Researcher: A loop tyrosine stands out at this site on our target, a spore coat protein U domain-containing protein.

Target: MATLALAGTASAEFNQAPPGGSAELTIEITGEVEEICGITASSNSLSIDFGELSGTDAQITRGITFGLLCNAAGGARVEVSSANDGYLLRDGTETGPGNQIPYTFDLDKGPDEFSYALGTRPVSLETDRTFNIAGSEALREGRDVGAYIVVRGVKGPDFQGAPTTTVYAGAYYDIVTVSLSAQ

Starting binder: MDEVQKLILKLSKESGLGEIEKVVVKSLSGDLYKLIAFVPDKDDEEAISKIKKFIKKYGDLILEAVEEQEPDEIVYSIIFDKEKLLKKLQ

Predicted complex (target, then binder):
Amino acid sequence: MATLALAGTASAEFNQAPPGGSAELTIEITGEVEEICGITASSNSLSIDFGELSGTDAQITRGITFGLLCNAAGGARVEVSSANDGYLLRDGTETGPGNQIPYTFDLDKGPDEFSYALGTRPVSLETDRTFNIAGSEALREGRDVGAYIVVRGVKGPDFQGAPTTTVYAGAYYDIVTVSLSAQ
Amino acid sequence: MDEVQKLILKLSKESGLGEIEKVVVKSLSGDLYKLIAFVPDKDDEEAISKIKKFIKKYGDLILEAVEEQEPDEIVYSIIFDKEKLLKKLQ
């Protein structure tokens, strides 16, 4: 085999196939995908209005829908907290008898259309809640989740009704914060 | 219990989850099944490990797995697609 030395600048060389062999070129192809994790909602602040809380129902349920999306391979951590420790608090007051209405929070009680429900049962937000969601195609594509707030009914003018809780007249509120981070 | 619920429970038992409190629920559409497993001691690392191994072992049949950290326990929610499970039975 005659040696053919390729003389050139720093950018080129001739890779001659040996007799009966082949010449090879290796092409490295690289790229990256940005980590994208977040919550999709119609607003950065959503509102649930229960209206009149007193009546005959033992509990009142309202729901909202928002989306979770995360392309992290470790999935996502969702943390849920309550400003008033799991109570609707009478405006302008501190916690205490007559000024608070307990409620529970549920991310997984939707109908079948919420197939990727988080959690398994209504829980009190007296303690912050953590949901660790494994990475999946559904999470990478983004999924709607239902959030359901179940408020204990307040005794109304029908004293023969199911609710036994009484509270002072007034406006009641809480603020729930849902945060999502990559794992 | 229907046959898919029985299958999910059988797979869980074969994976060592027999002693773990659990239930399988069916979606309203009938297309999805959720295995809910309860770990009443947050320091029970053996139970947690068994559940995580189960999730990994059957990952191609699982649409979503969620670990909920509650004050006194850990709850796992594992969602299966009915059609994927039935294909595995063939």

Modeller: Every structure and binding verdict here comes from computation, not experiment. Binder strand 3 pairs backbone to backbone with target Thr130, Asn132 and Ala134. Each variant mutates the working design, the best binder so far.

Researcher: What about Ser27Tyr + Ala65Tyr + Val66Asn + Glu68Leu?

Modeller: Ser27 lacks steady contact, Ala65 pairs with target Ala134, Val66 meets target Leu118, Phe131 and Ile133, and Glu68 hydrogen-bonds to target Thr120. The calculation disfavors this variant and finds no reliable pose. Polar asparagine may suit that hydrophobic patch poorly.

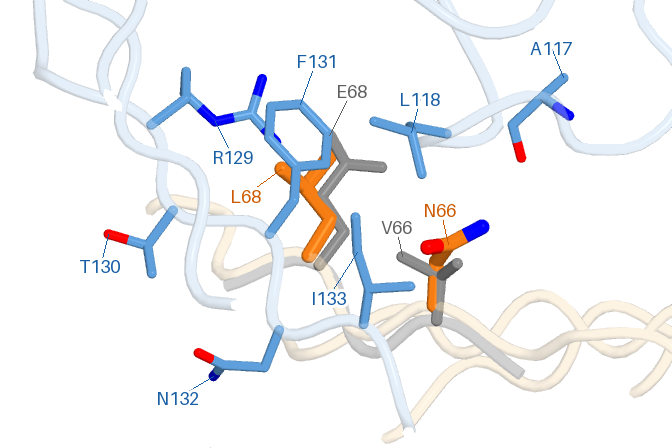
Val66Asn + Glu68Leu overlaid on the earlier pose near target Phe131 and Ile133, with old side chains gray, new ones orange and target residues blue. Each close-up shows one of several predicted models, with close polar atoms joined by dashes; the text counts only contacts that most of the models share.

Researcher: And Ser29Lys + Leu32Val + Glu67Asp + Glu68Asp?

Modeller: Ser29 has no steady partner, Leu32 grazes target Ser115, and the glutamates hydrogen-bond to target Asn132 and Thr120. Predicted binding is worse, with placement uncertain. Aspartate keeps the charge but perhaps lacks the reach.

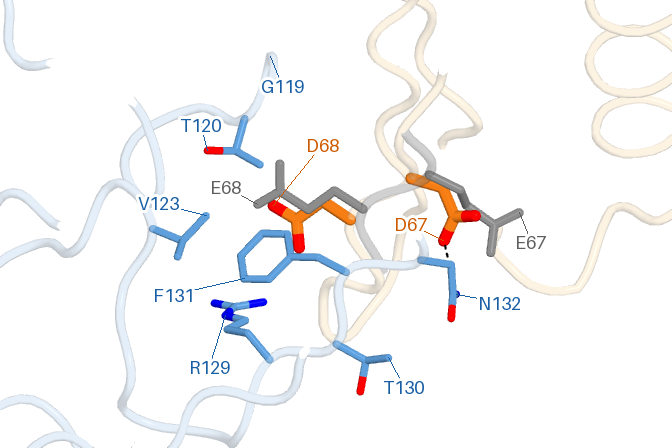
Glu67Asp + Glu68Asp beside target Thr120 and Asn132.

Researcher: Phe38Lys + Gln69Ser?

Modeller: Phe38 rests against target Arg121, and Gln69 pairs with target Thr130. This is disfavored by the calculation, without a dependable pose. Lysine might repel the arginine.

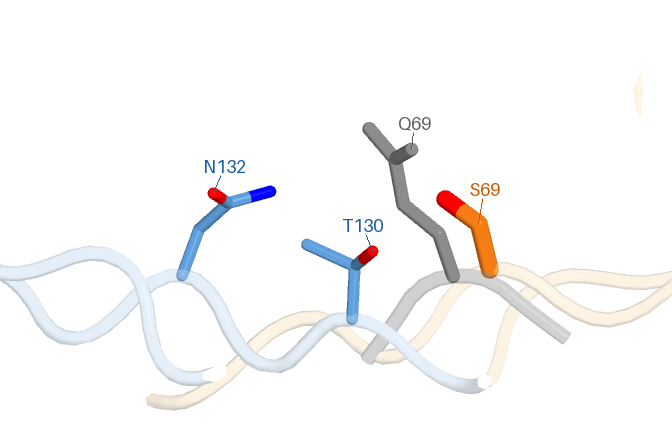
Gln69Ser near target Thr130 and Asn132.

Researcher: How does Ala65Thr + Glu67Asp + Glu68Arg + Ser77Thr fare?

Modeller: The first three bond to target Ala134, Asn132 and Thr120 respectively, while Ser77 brushes target Gly119 and Thr120. It is predicted to bind worse. No clear pose emerges, though Arg68 plausibly sits badly among the target's arginines.

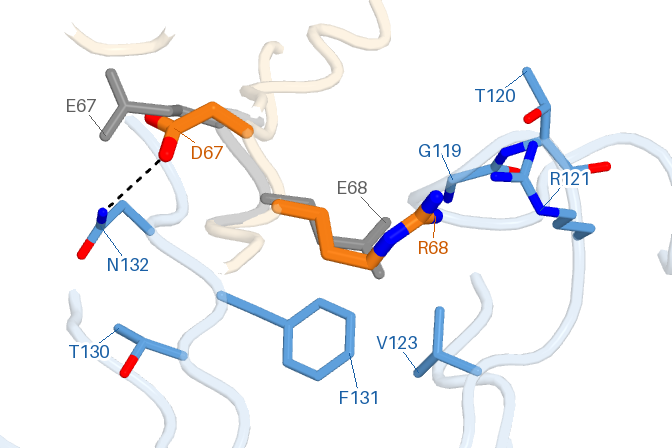
Glu67Asp + Glu68Arg near target Arg121 and Asn132.

Researcher: Leu28Tyr + Ile36Gln + Glu67Leu + Ile79Leu?

Modeller: The originals contact target Asp112, Thr120, Asn132 and Tyr116, in order. The calculation disfavors the set and cannot place it confidently. Leu67 has no side-chain hydrogen bond to offer, one possible cost.

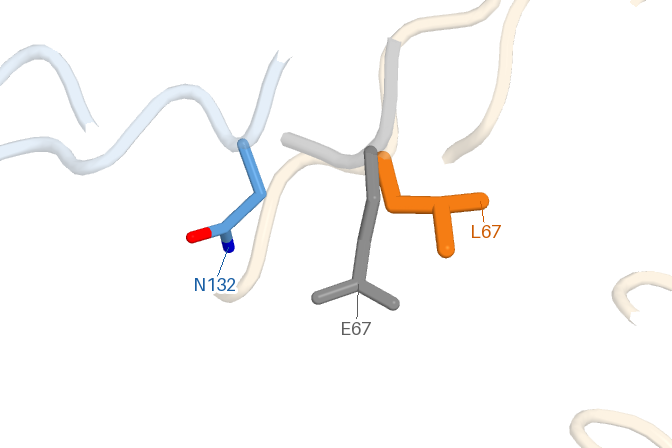
Glu67Leu beside target Asn132.

Researcher: What of Glu3Tyr + Ile36Thr + Leu63Gly + Glu67Asp?

Modeller: Glu3 lacks steady contact; the others meet target Thr120, Tyr116 and Asn132. Modelled binding is worse and the pose unresolved. Flexible glycine could loosen the pairing strand.

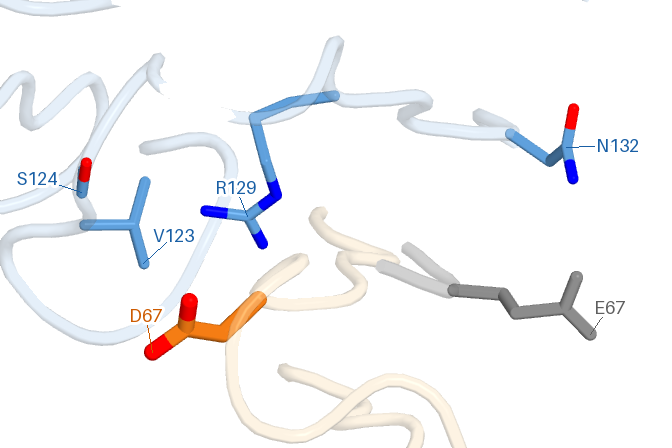
Glu67Asp overlaid on the earlier pose near target Asn132.

Researcher: Leu28His + Gly30Tyr + Leu63Lys + Glu67Thr?

Modeller: Gly30 has no steady partner; the rest touch target Asp112, Tyr116 and Asn132. This too is predicted to bind worse, with no trustworthy pose. Losing nonpolar packing or glutamate's reach may contribute.

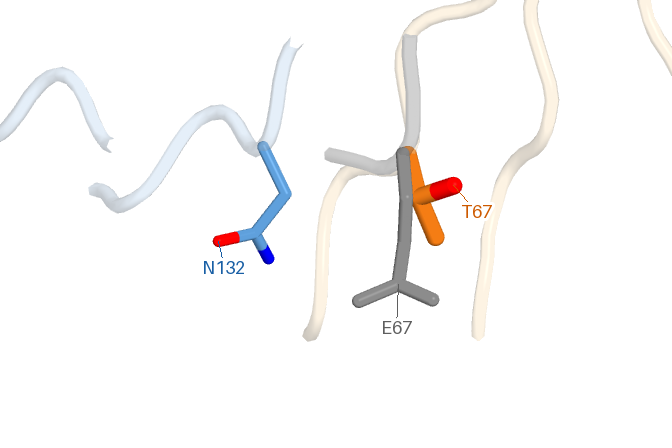
Glu67Thr beside target Asn132.

Researcher: And Asp43Asn + Ile51Val + Lys53Ser + Gly59Ala?

Modeller: None steadily touches the target. Predicted binding is essentially unchanged, probably because the replacements also stay off the interface, although binder Pro71 loses contact with target Thr127. The starting binder remains the working design.

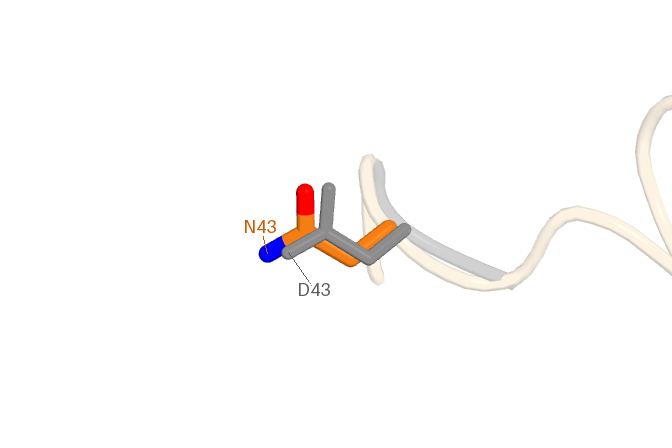
Asp43Asn, with no target residue close enough to draw.

Researcher: Gln69Glu + Val75Ile?

Modeller: Gln69 pairs with target Thr130, and Val75 lies against target Thr120. The calculation favors this variant, which becomes the working design. Glu69 keeps the pairing, packs against Thr130, and adds a salt bridge to target Arg77 and a hydrogen bond to target Asn132. Ile75 still meets Thr120. The new charge pairing likely helps, though neither mutation is tested alone.

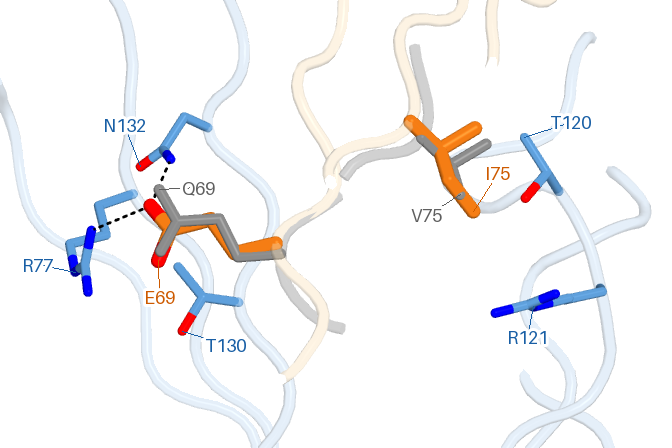
Gln69Glu + Val75Ile with target Arg77, Thr120, Thr130 and Asn132.

Researcher: How about Glu19Asp + Glu45Lys + Leu63Val + Ile79Val?

Modeller: Neither glutamate has a steady partner, Leu63 now skims target Ser136 and Ala138, and Ile79 meets target Tyr116. The variant is predicted to bind better, so all four carry forward. Val79 retains its contact and Val63 adds only a faint touch on Tyr116, leaving the gain largely unexplained.

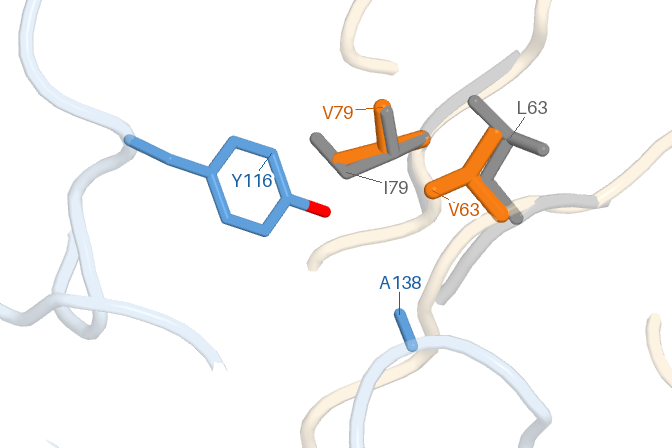
Leu63Val + Ile79Val near target Tyr116 and Ala138.

Researcher: Lys26Thr + Leu28Ile + Ile36Thr + Glu64Asp?

Modeller: Lys26 lacks steady contact, Leu28 grazes target Tyr116, and Ile36 meets target Thr120. Glu64 hydrogen-bonds to Tyr116 and forms a salt bridge with target Arg143. The calculation strongly disfavors this, giving no reliable pose. Shorter Asp64 might miss both partners.

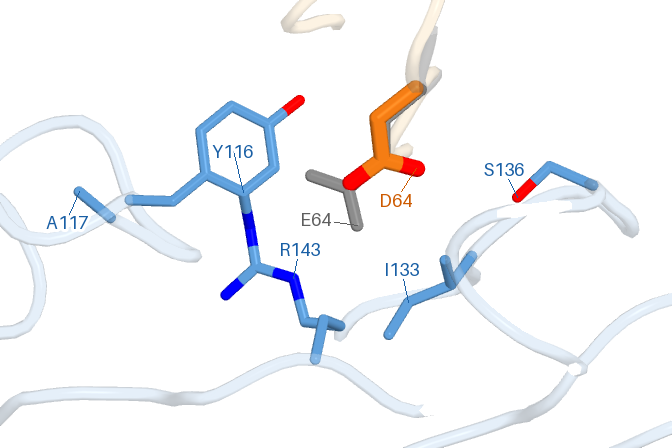
Glu64Asp overlaid on the earlier pose near target Tyr116 and Arg143.

Researcher: And Leu32Lys + Ala65Met + Glu68Asp + Ile75Ala?

Modeller: Leu32 leans on target Tyr116, Ala65 pairs with target Ala134, and Glu68 and Ile75 engage target Thr120. Predicted binding is far worse. Met65 keeps the pairing, but Lys32 and Ala75 disengage. Asp68 trades its Thr120 hydrogen bonds for a salt bridge to target Arg129, and binder Glu69 loses target Arg77. The losses seem to outweigh the new bridge.

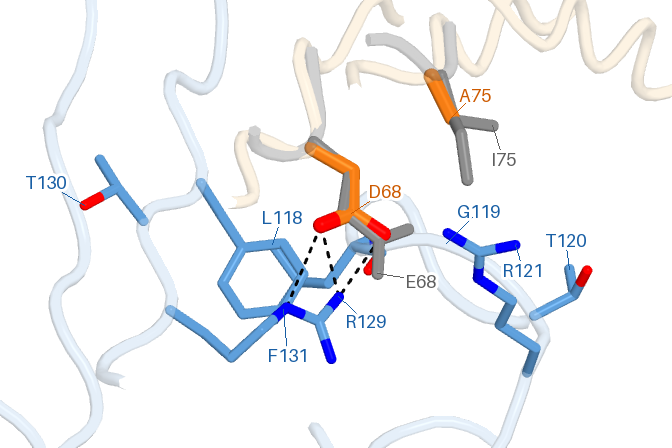
Glu68Asp + Ile75Ala near target Thr120, Arg129 and Phe131.

Researcher: Asp31Lys + Asp43Asn + Ile51Val + Ile62Tyr?

Modeller: None of these holds a steady target contact. Favored by the calculation, this becomes the working design. Lys31 lies against target Phe114, Tyr62 brushes target Ala134, and binder Val63 and Glu68 gain packing with target Tyr116 and Gly119 respectively. The middle two mutations appear in the earlier neutral variant, so Lys31 or Tyr62 seems the likelier cause.

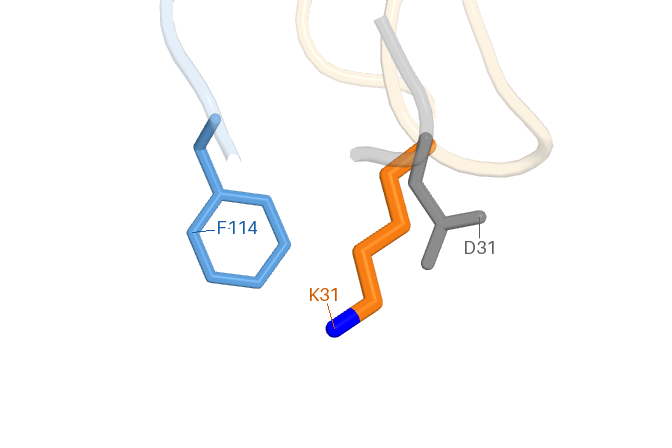
Asp31Lys beside target Phe114.

Researcher: What does Val66Tyr + Pro71His do?

Modeller: Val66 sits against target Phe131 and Ile133, and Pro71 against target Thr127 and Arg129. It is predicted to bind much worse, with placement uncertain. Tyrosine may be too bulky or polar for valine's spot.

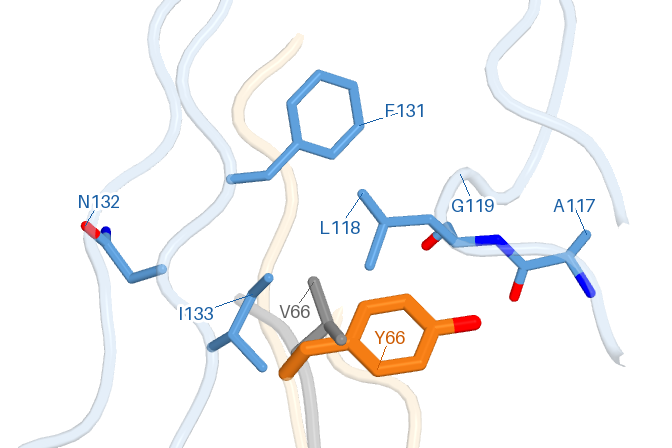
Val66Tyr overlaid on the earlier pose near target Phe131 and Ile133.

Researcher: Leu32Gly + Glu67Lys?

Modeller: Leu32 contacts target Tyr116, and Glu67 bonds to target Asn132. The calculation heavily disfavors the pair. The binder adopts a different pose, where Gly32 skims target Asp112 and Phe114 and Lys67 has no steady partner. Losing both anchors could explain the shift.

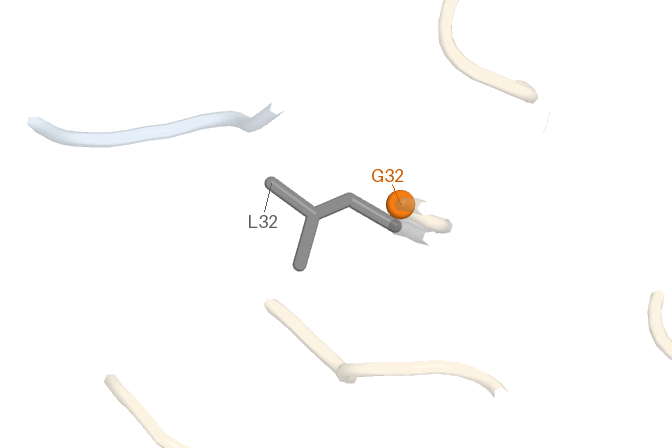
Leu32Gly, with the old binder overlaid on the new pose and no target residue close enough to draw.

Researcher: And Leu32Phe + Tyr62Asn + Glu69Asp + Glu70Met?

Modeller: Leu32 meets target Tyr116, Tyr62 grazes target Ala134, and the glutamates bridge to target Arg77 and Arg129. Modelled binding is far worse, without a dependable pose. Shortening one acid and removing the other probably undermines those salt bridges.

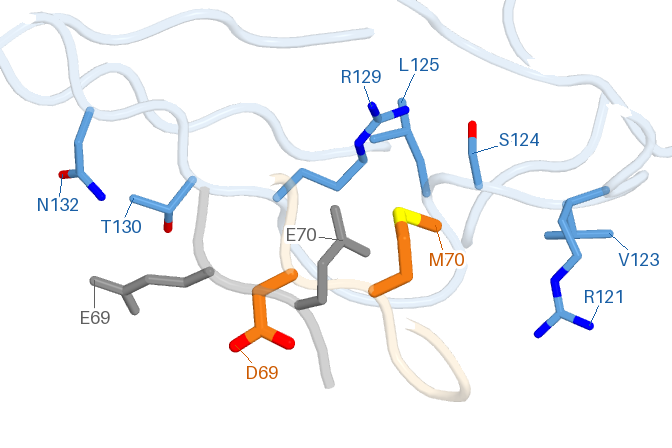
Glu69Asp + Glu70Met near target Arg129 and Thr130.

Researcher: Lys31Leu + Glu67Val + Glu69Tyr + Ile75Leu?

Modeller: Their partners include target Phe114, Asn132, Arg77 and Thr120, respectively. This is strongly disfavored by the calculation. The pose is unresolved, but removing two acids from the pairing strand is a plausible cause.

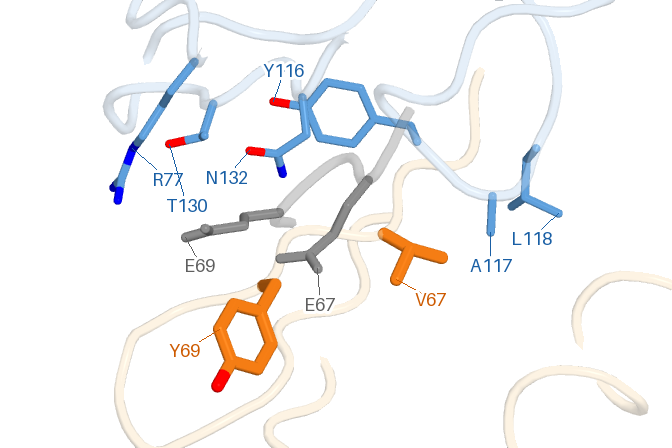
Glu67Val + Glu69Tyr near target Arg77 and Asn132.

Researcher: Which design is best overall?

Modeller: The one carrying Glu19Asp + Asp31Lys + Asp43Asn + Glu45Lys + Ile51Val + Ile62Tyr + Leu63Val + Gln69Glu + Val75Ile + Ile79Val. It is predicted to bind far better than the start, with a confidently modelled interface.

Final binder: MDEVQKLILKLSKESGLGDIEKVVVKSLSGKLYKLIAFVPDKNDKEAISKVKKFIKKYGDLYVEAVEEEEPDEIIYSIVFDKEKLLKKLQ

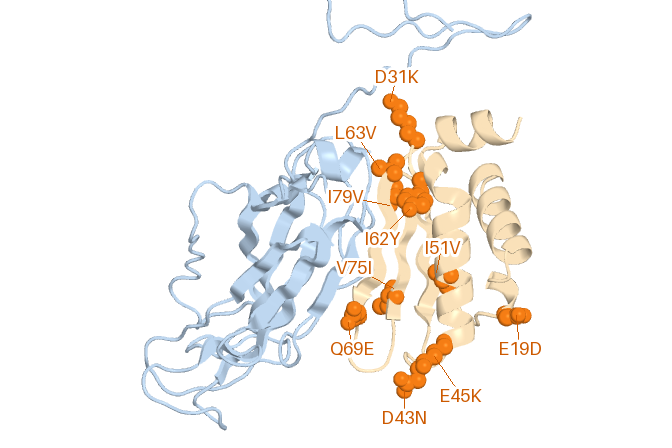
The final complex, with the target pale blue, the binder pale orange and side chains differing from the start as orange spheres.

Researcher: What does this target want from a binder?

Modeller: The predictions favor a strand whose positions 65, 67 and 69 pair with target Ala134, Asn132 and Thr130, with compact, nonpolar Val66 against target Phe131 and Ile133. They favor long acidic side chains: binder Glu64, Glu69, Glu70 and Glu73 bridge to target Arg143, Arg77, Arg129 and Arg121, while Glu67 and Glu68 hydrogen-bond to target Asn132 and Thr120.

Aliphatic packing completes the interface, with binder Leu32, Val63 and Val79 around target Tyr116, Ile36 and Ile75 on target Thr120, and Lys31 against target Phe114. Mutations always come in groups here, so individual preferences remain inferences, but the predictions argue against shortening the strand's glutamates, removing or reversing their charge, making position 66 polar or bulky, or stripping away that packing.